The surface our binder covers belongs to an archaeal ArsR family transcriptional regulator. It is a patch of helices, where aromatic side chains lie among charged ones, together with an adjoining loop.

The target: MKEWIWYQYPWTRLEDTTQFIQKMLSDEGKKKKEWSIEEIIEKFKEWYGIDVGKNYYEMAMDLLEKEGFIVKEVHNGKTMYRIKG

The starting binder: SRNEHRRIVKKIAKKVAKRMKLKVSIDKATDTAISLAEAALGGKPLTSKIYKRAVKRLGVAKDQEKDVVILLKPLVFTYIALANGNEHLIAALH

Predicted complex (target, then binder):
């Protein structure tokens, strides 16, 4: 049952994904301040070698916005995330 | 197989450690992650304390301990995913 192991650790996966994205963006964000969700997902896969599922990326970005690490903005009808400096 | 699963986890460990500029034995980090993953598959919750203790046993510099925890977690998830046949969760295979 392939979803069973993820069912056991849903909150750990969200917390870890949030931590992973924050670490990645603290480094990558020195030279690139604005990111689409697609760019975040691709860089995350490059950094960590895993794919945590689309919903987890979006939930993690919502938590990072709530914490004040990023700001969600719309540029030309596309949602972008800007790293707060 | 366990040997093939270890090889994949080690490949990811090398990549993540290099990107994060970590001074840690790749073999020891890989085996530590597998031990933690096997404990988790056996029902043990993996707490922050457990990760911190595992990192201390790796003998890394104190200023890199937090980052080595960040290294270990995707390795643990990778091994668990492989053990359960969830290869779609492992981007490094694609």
């Amino acid at each position: 049952m392939k979803e069973w192991i993820w069912y056991q650790y849903p909150w750990t996966r969200l917390e870890d994904t949030t931590q992973f994205i924050q670490k990645m963006l603290s480094d990558e964000g020195k030279k690139k301040k604005e990111w689409s969700i697609e760019e975040i997902i691709e860089k995350f896969k490059e950094w960590y070698g895993i794919d945590v599922g689309k919903n987890y990326y979006e939930m993690a970005m919502d938590l990072l916005e709530k914490e004040g690490f990023i700001v969600k903005e719309v540029h030309n009808g596309k949602t972008m995330y800007r790293i707060k400096g | 197989s366990r040997n093939e699963h270890r090889r994949i986890v080690k490949k990811i460990a090398k990549k993540v450690a290099k990107r994060m500029k970590l001074k840690v034995s790749i073999d020891k980090a890989t085996d530590t992650a597998i031990s933690l993953a096997e404990a988790a598959l056996g029902g043990k919750p993996l707490t922050s304390k457990i990760y911190k203790r595992a990192v201390k046993r790796l003998g890394v510099a104190k200023d890199q301990e937090k980052d080595v925890v960040i290294l270990l977690k995707p390795l643990v998830f990778t091994y668990i995913a492989l053990a359960n046949g969830n290869e779609h969760l492992i981007a490094a295979l694609h």

Every structure and outcome here comes from computation, not from measurement. Each variant is built on the best design so far, the incumbent, and compared with it.

## Variant 1: K15→A + I90→L

We begin with the binder's K15, in helix 1, which grazes target E46, and its loop residue I90, which grazes G49 and I50. In the prediction, the pair appears to compromise binding severely. No reliable pose emerges, and we cannot tell which swap is responsible.

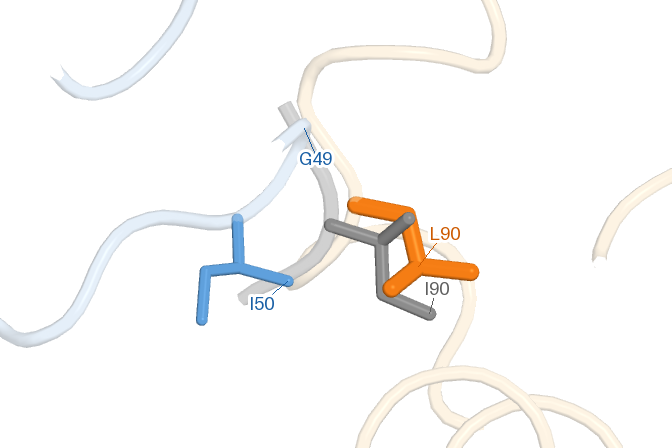
I90→L beside target G49 and I50, with the old side chain gray, the new one orange and the target's residues blue. These views use one predicted model apiece and draw its polar contacts as dashes; the discussion ignores those that don't recur across predictions.

## Variant 2: A91→E

The binder's A91, in a loop, rests against target K45 and I50 and makes a backbone hydrogen bond with G49. In silico, affinity declines. Glutamate keeps those contacts and also touches G49. Despite the lysine nearby, no salt bridge appears, so the charge may be partly buried without compensation.

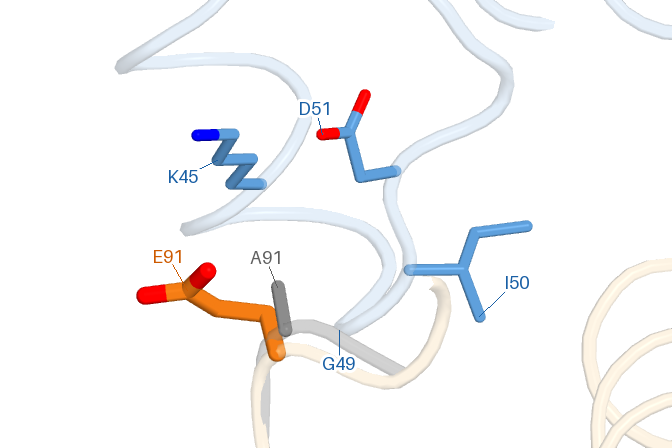
A91→E with target K45, G49, I50 and D51.

## Variant 3: K73→M

On binder helix 4, K73 lies against target D16 and F20, forming a salt bridge with D16 and a hydrogen bond with Q19. With methionine in place, the binder is predicted to fall far below the incumbent. The pose becomes uncertain, plausibly because methionine offers lysine's greasy stem without its charged tip.

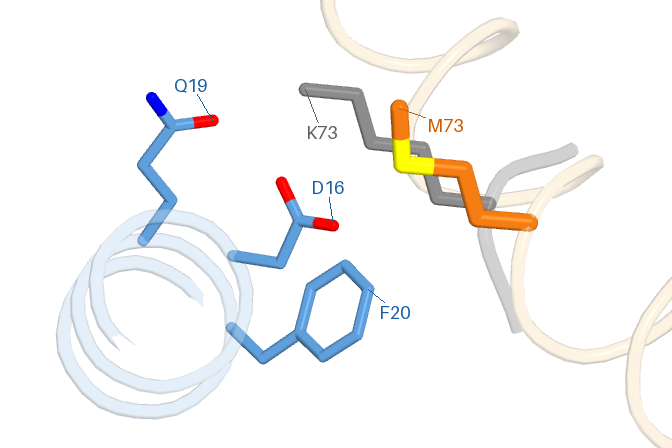
K73→M with target D16, Q19 and F20.

## Variant 4: A92→L

The binder's loop residue A92 meets target G49 through a backbone hydrogen bond. Per the model, binding moves upward, and we carry L92 forward. That bond remains, and binder K15 gains a hydrogen bond to the backbone of target E46. Leucine itself adds no contact, so its effect may be indirect.

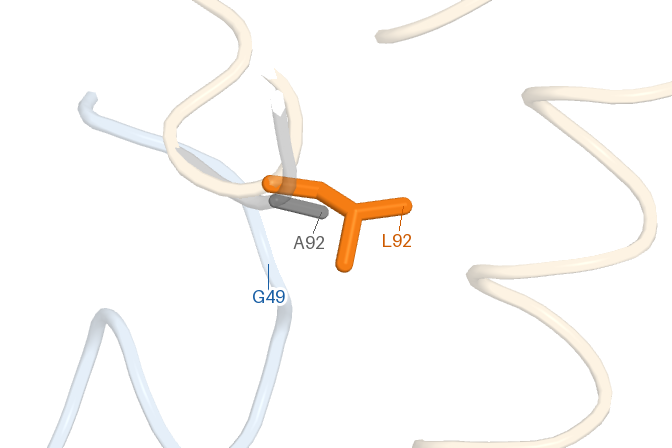
A92→L beside target G49.

## Variant 5: T78→A + I80→T

Both positions are on binder helix 4: T78 brushes target I50, while I80 has no lasting target contact in the incumbent. Together, the swaps appear to boost predicted binding, and both stay. Their own contacts are unchanged, but binder A91 settles against G49 and binder I70 leaves F20. A subtle repositioning may be responsible, and neither swap can take the credit alone.

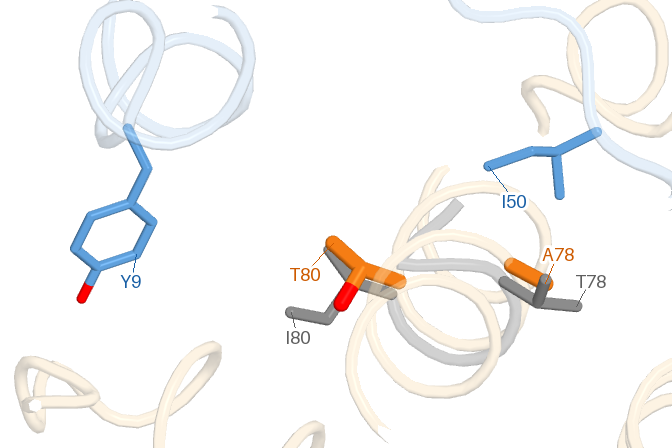
T78→A + I80→T with target Y9 and I50.

## Variant 6: K15→Y

Back on helix 1, the binder's K15 now leans on target E46. Computed affinity drops sharply. Tyrosine only skims E46 and W47, and the pose shifts, suggesting that a rigid ring is hard to accommodate here.

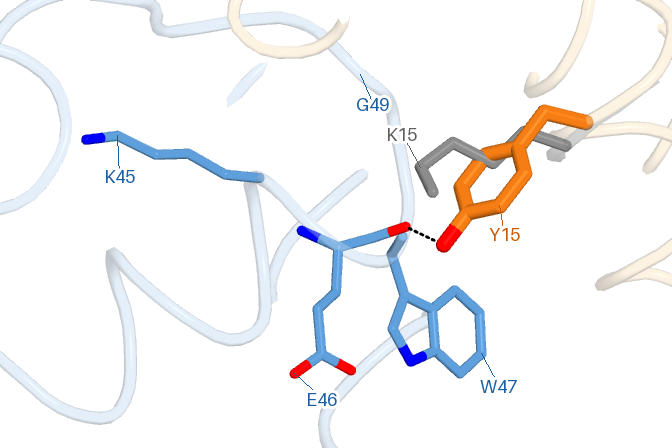
K15→Y with target K45, E46, W47 and G49.

## Variant 7: L89→Q

In the binder's loop, L89 makes a backbone hydrogen bond with target D51. With glutamine, the modelled binder matches the incumbent, which we keep. The bond survives, as we might expect of a main-chain interaction. Elsewhere, binder I70 touches F20 and binder P74 touches I50, without evident benefit.

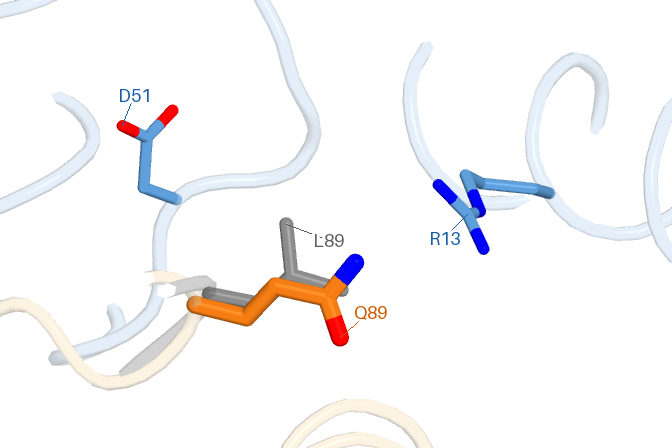
L89→Q with target R13 and D51.

## Variant 8: A91→I

The binder's A91 nestles against target K45, G49 and I50, its backbone bonded to G49. Predicted binding moves downward. Isoleucine keeps these contacts, but binder L92 loses its bond to G49 and binder I70 loses Q19. Since glutamate also fared worse, the likely common problem is bulk where the backbones approach closely.

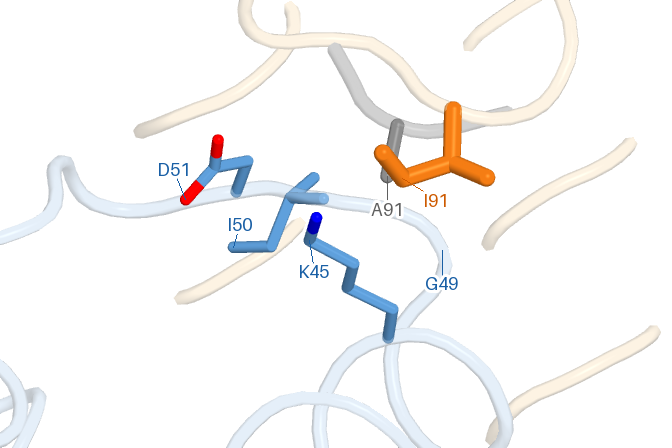
A91→I with target K45, G49, I50 and D51.

## Variant 9: K73→R

The binder's K73 still pairs with target D16, bonds to Q19 and lies against F20. In the prediction, arginine appears to compromise binding heavily. It retains the salt bridge and packing, but the Q19 bond disappears, as does binder I70's contact with Q19. Charge alone seems insufficient; lysine's compact tip may be what serves both polar partners.

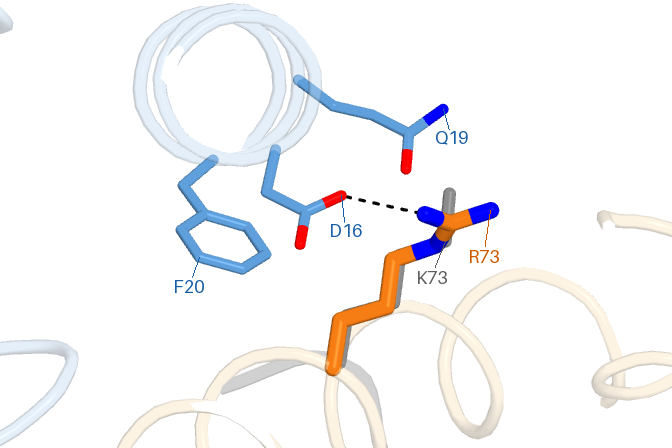
K73→R with target D16, Q19 and F20.

## Variant 10: L41→F

L41, on binder helix 2, has no persistent contact with the target. In silico, affinity is on par with the incumbent's, so leucine stays. Phenylalanine reaches target K2 and W4, but this peripheral packing apparently adds little.

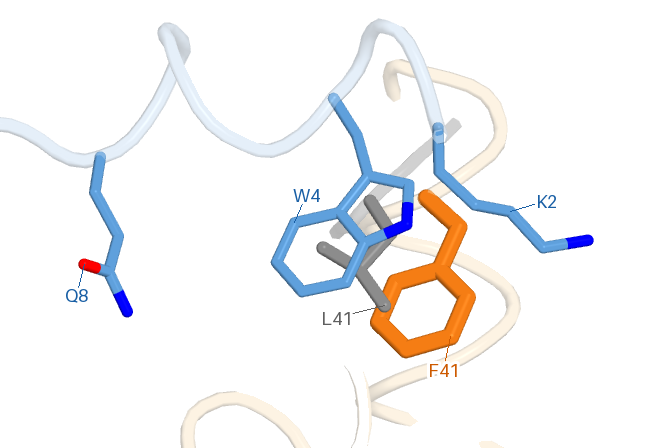
L41→F with target K2, W4 and Q8.

## Variant 11: I70→Y

On helix 4, the binder's I70 sits against target Q19 and K23. With tyrosine in place, the binder is predicted to underperform the incumbent. The ring keeps both neighbours and adds F20, so the contacts don't explain the decline; perhaps it fits less comfortably than a compact aliphatic group.

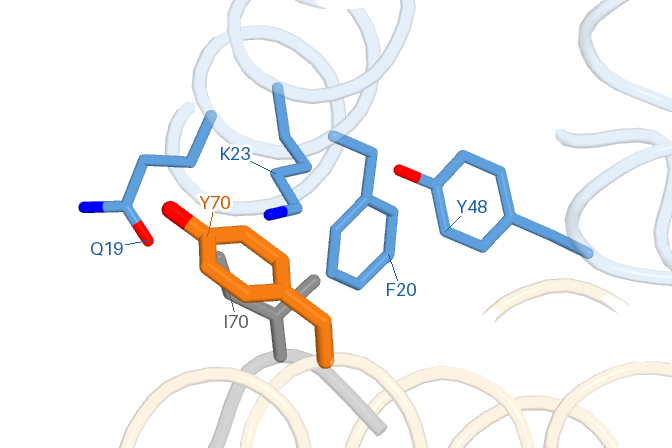
I70→Y with target Q19, F20, K23 and Y48.

## Variant 12: K73→M

This swap returns on the updated incumbent, where binder K73 engages target D16, Q19 and F20 as before. Per the model, binding moves steeply downward. Again there is no trustworthy pose, reinforcing the inference that lysine's polar interactions anchor the interface.

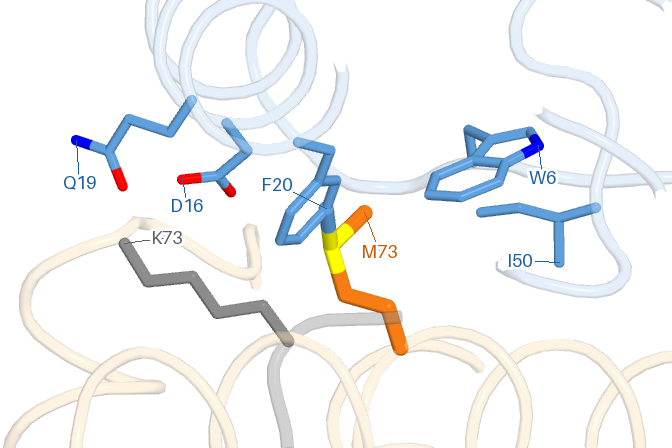
K73→M with target W6, D16, Q19, F20 and I50.

## Variant 13: P74→V

The binder's P74, within helix 4, presses against target F20 and Y48. The swap appears to boost predicted binding, and V74 joins the incumbent. Valine keeps both aromatic partners and adds I50, while binder I70 regains F20. It probably fills this hydrophobic patch better, and restoring a backbone NH may also steady the helix.

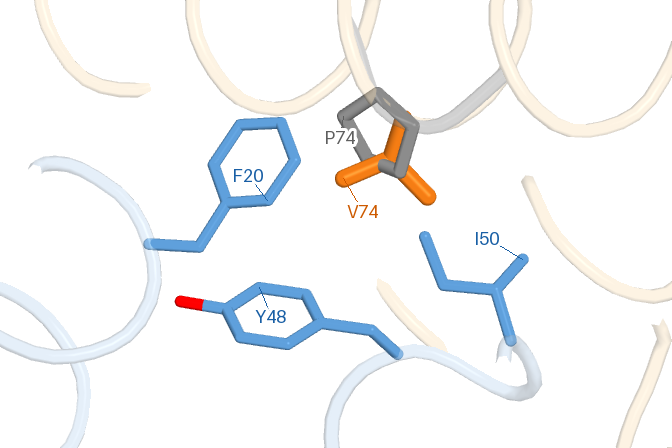
P74→V with target F20, Y48 and I50.

## Variant 14: R19→I

From helix 1, the binder's R19 forms salt bridges with target E28 and E46 and lies along E46 and W47. Computed affinity is level with the incumbent's, and we keep arginine. Isoleucine touches only W47. The lost bridges may be worth little because water competes for those charges.

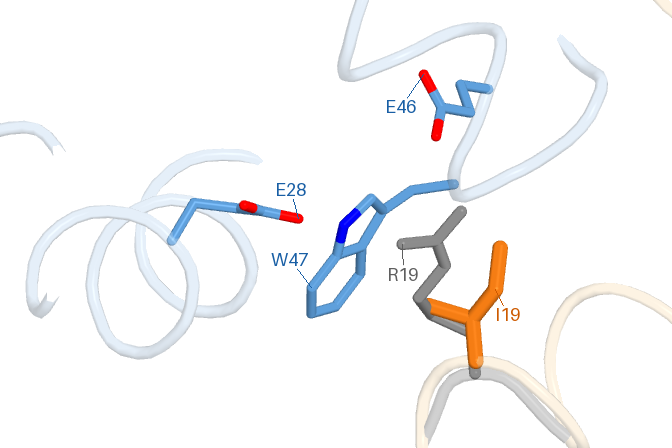
R19→I with target E28, E46 and W47.

## Variant 15: A40→P + L92→S

The binder's A40, on helix 2, has a backbone hydrogen bond to target Y9, and loop residue L92 has one to G49. With both swaps, the modelled binder matches the incumbent, and neither is kept. Proline loses touch with the target, serine preserves the G49 bond, and binder K15 lets go of E46. The lost contacts look dispensable, though the swaps could offset each other.

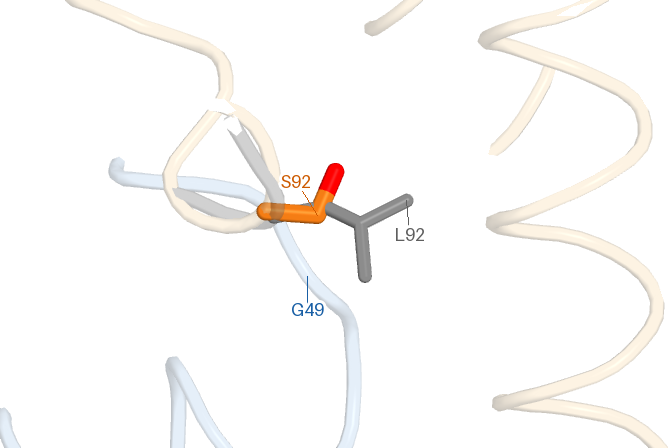
L92→S beside target G49.

## Variant 16: K15→S

The binder's K15 bonds to the backbone of target E46 and rests against E46 and G49. Predicted binding moves neither up nor down, so lysine remains. Serine makes no lasting contact, suggesting that tyrosine's trouble was its bulk. It also hints that I90→L hurt the first variant, though that swap is never tested alone.

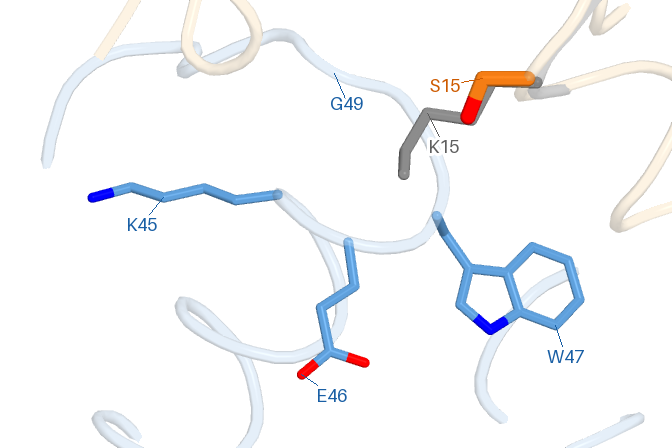
K15→S with target K45, E46, W47 and G49.

## Variant 17: K44→R

K44 lies in a binder loop with no stable target contact. In the prediction, the swap appears neutral, and the incumbent stands. Arginine keeps the charge and likewise stays clear of the target.

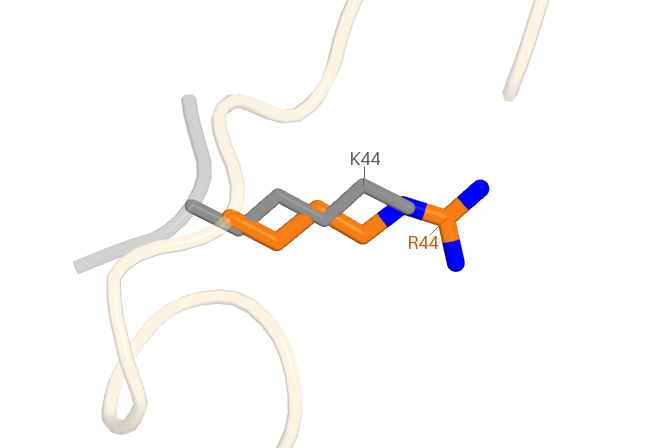
K44→R, with no target residue close enough to draw.

## The overall best

Variant 13 is the best design, carrying T78→A + I80→T + P74→V + A92→L. It is predicted to bind far better than the start, with a confidently modelled interface.

Its sequence: SRNEHRRIVKKIAKKVAKRMKLKVSIDKATDTAISLAEAALGGKPLTSKIYKRAVKRLGVAKDQEKDVVILLKVLVFAYTALANGNEHLIALLH

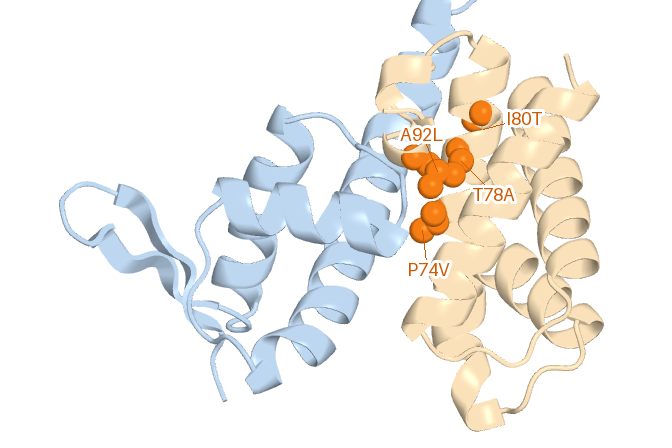
The final complex, with the target pale blue, the binder pale orange and side chains that differ from the start as orange spheres.

So what does this target want? Above all, the predictions favor lysine at binder position 73, meeting target D16, Q19 and F20; methionine and arginine both fare far worse. Around it they favor compact hydrophobic residues: isoleucine over tyrosine at 70, and valine over proline at 74, facing target F20, Y48 and I50. Binder V16, M20 and F77 add packing and D67 pairs with target K23, though none of these is varied.

Along target G49 to D51, the predictions favor backbone hydrogen bonds from binder positions 89, 91 and 92, with a small alanine at 91 rather than glutamate or isoleucine. Leucine beats alanine at 92 without clearly being unique, and A78 with T80 is supported only as a pair.

The edges are more forgiving: binder positions 19, 41, 44 and 89 tolerate the swaps tried, and 15 accepts serine but not tyrosine. The models favor preserving the central lysine and the backbone pairing, and avoiding bulk at 15, 70 and 91.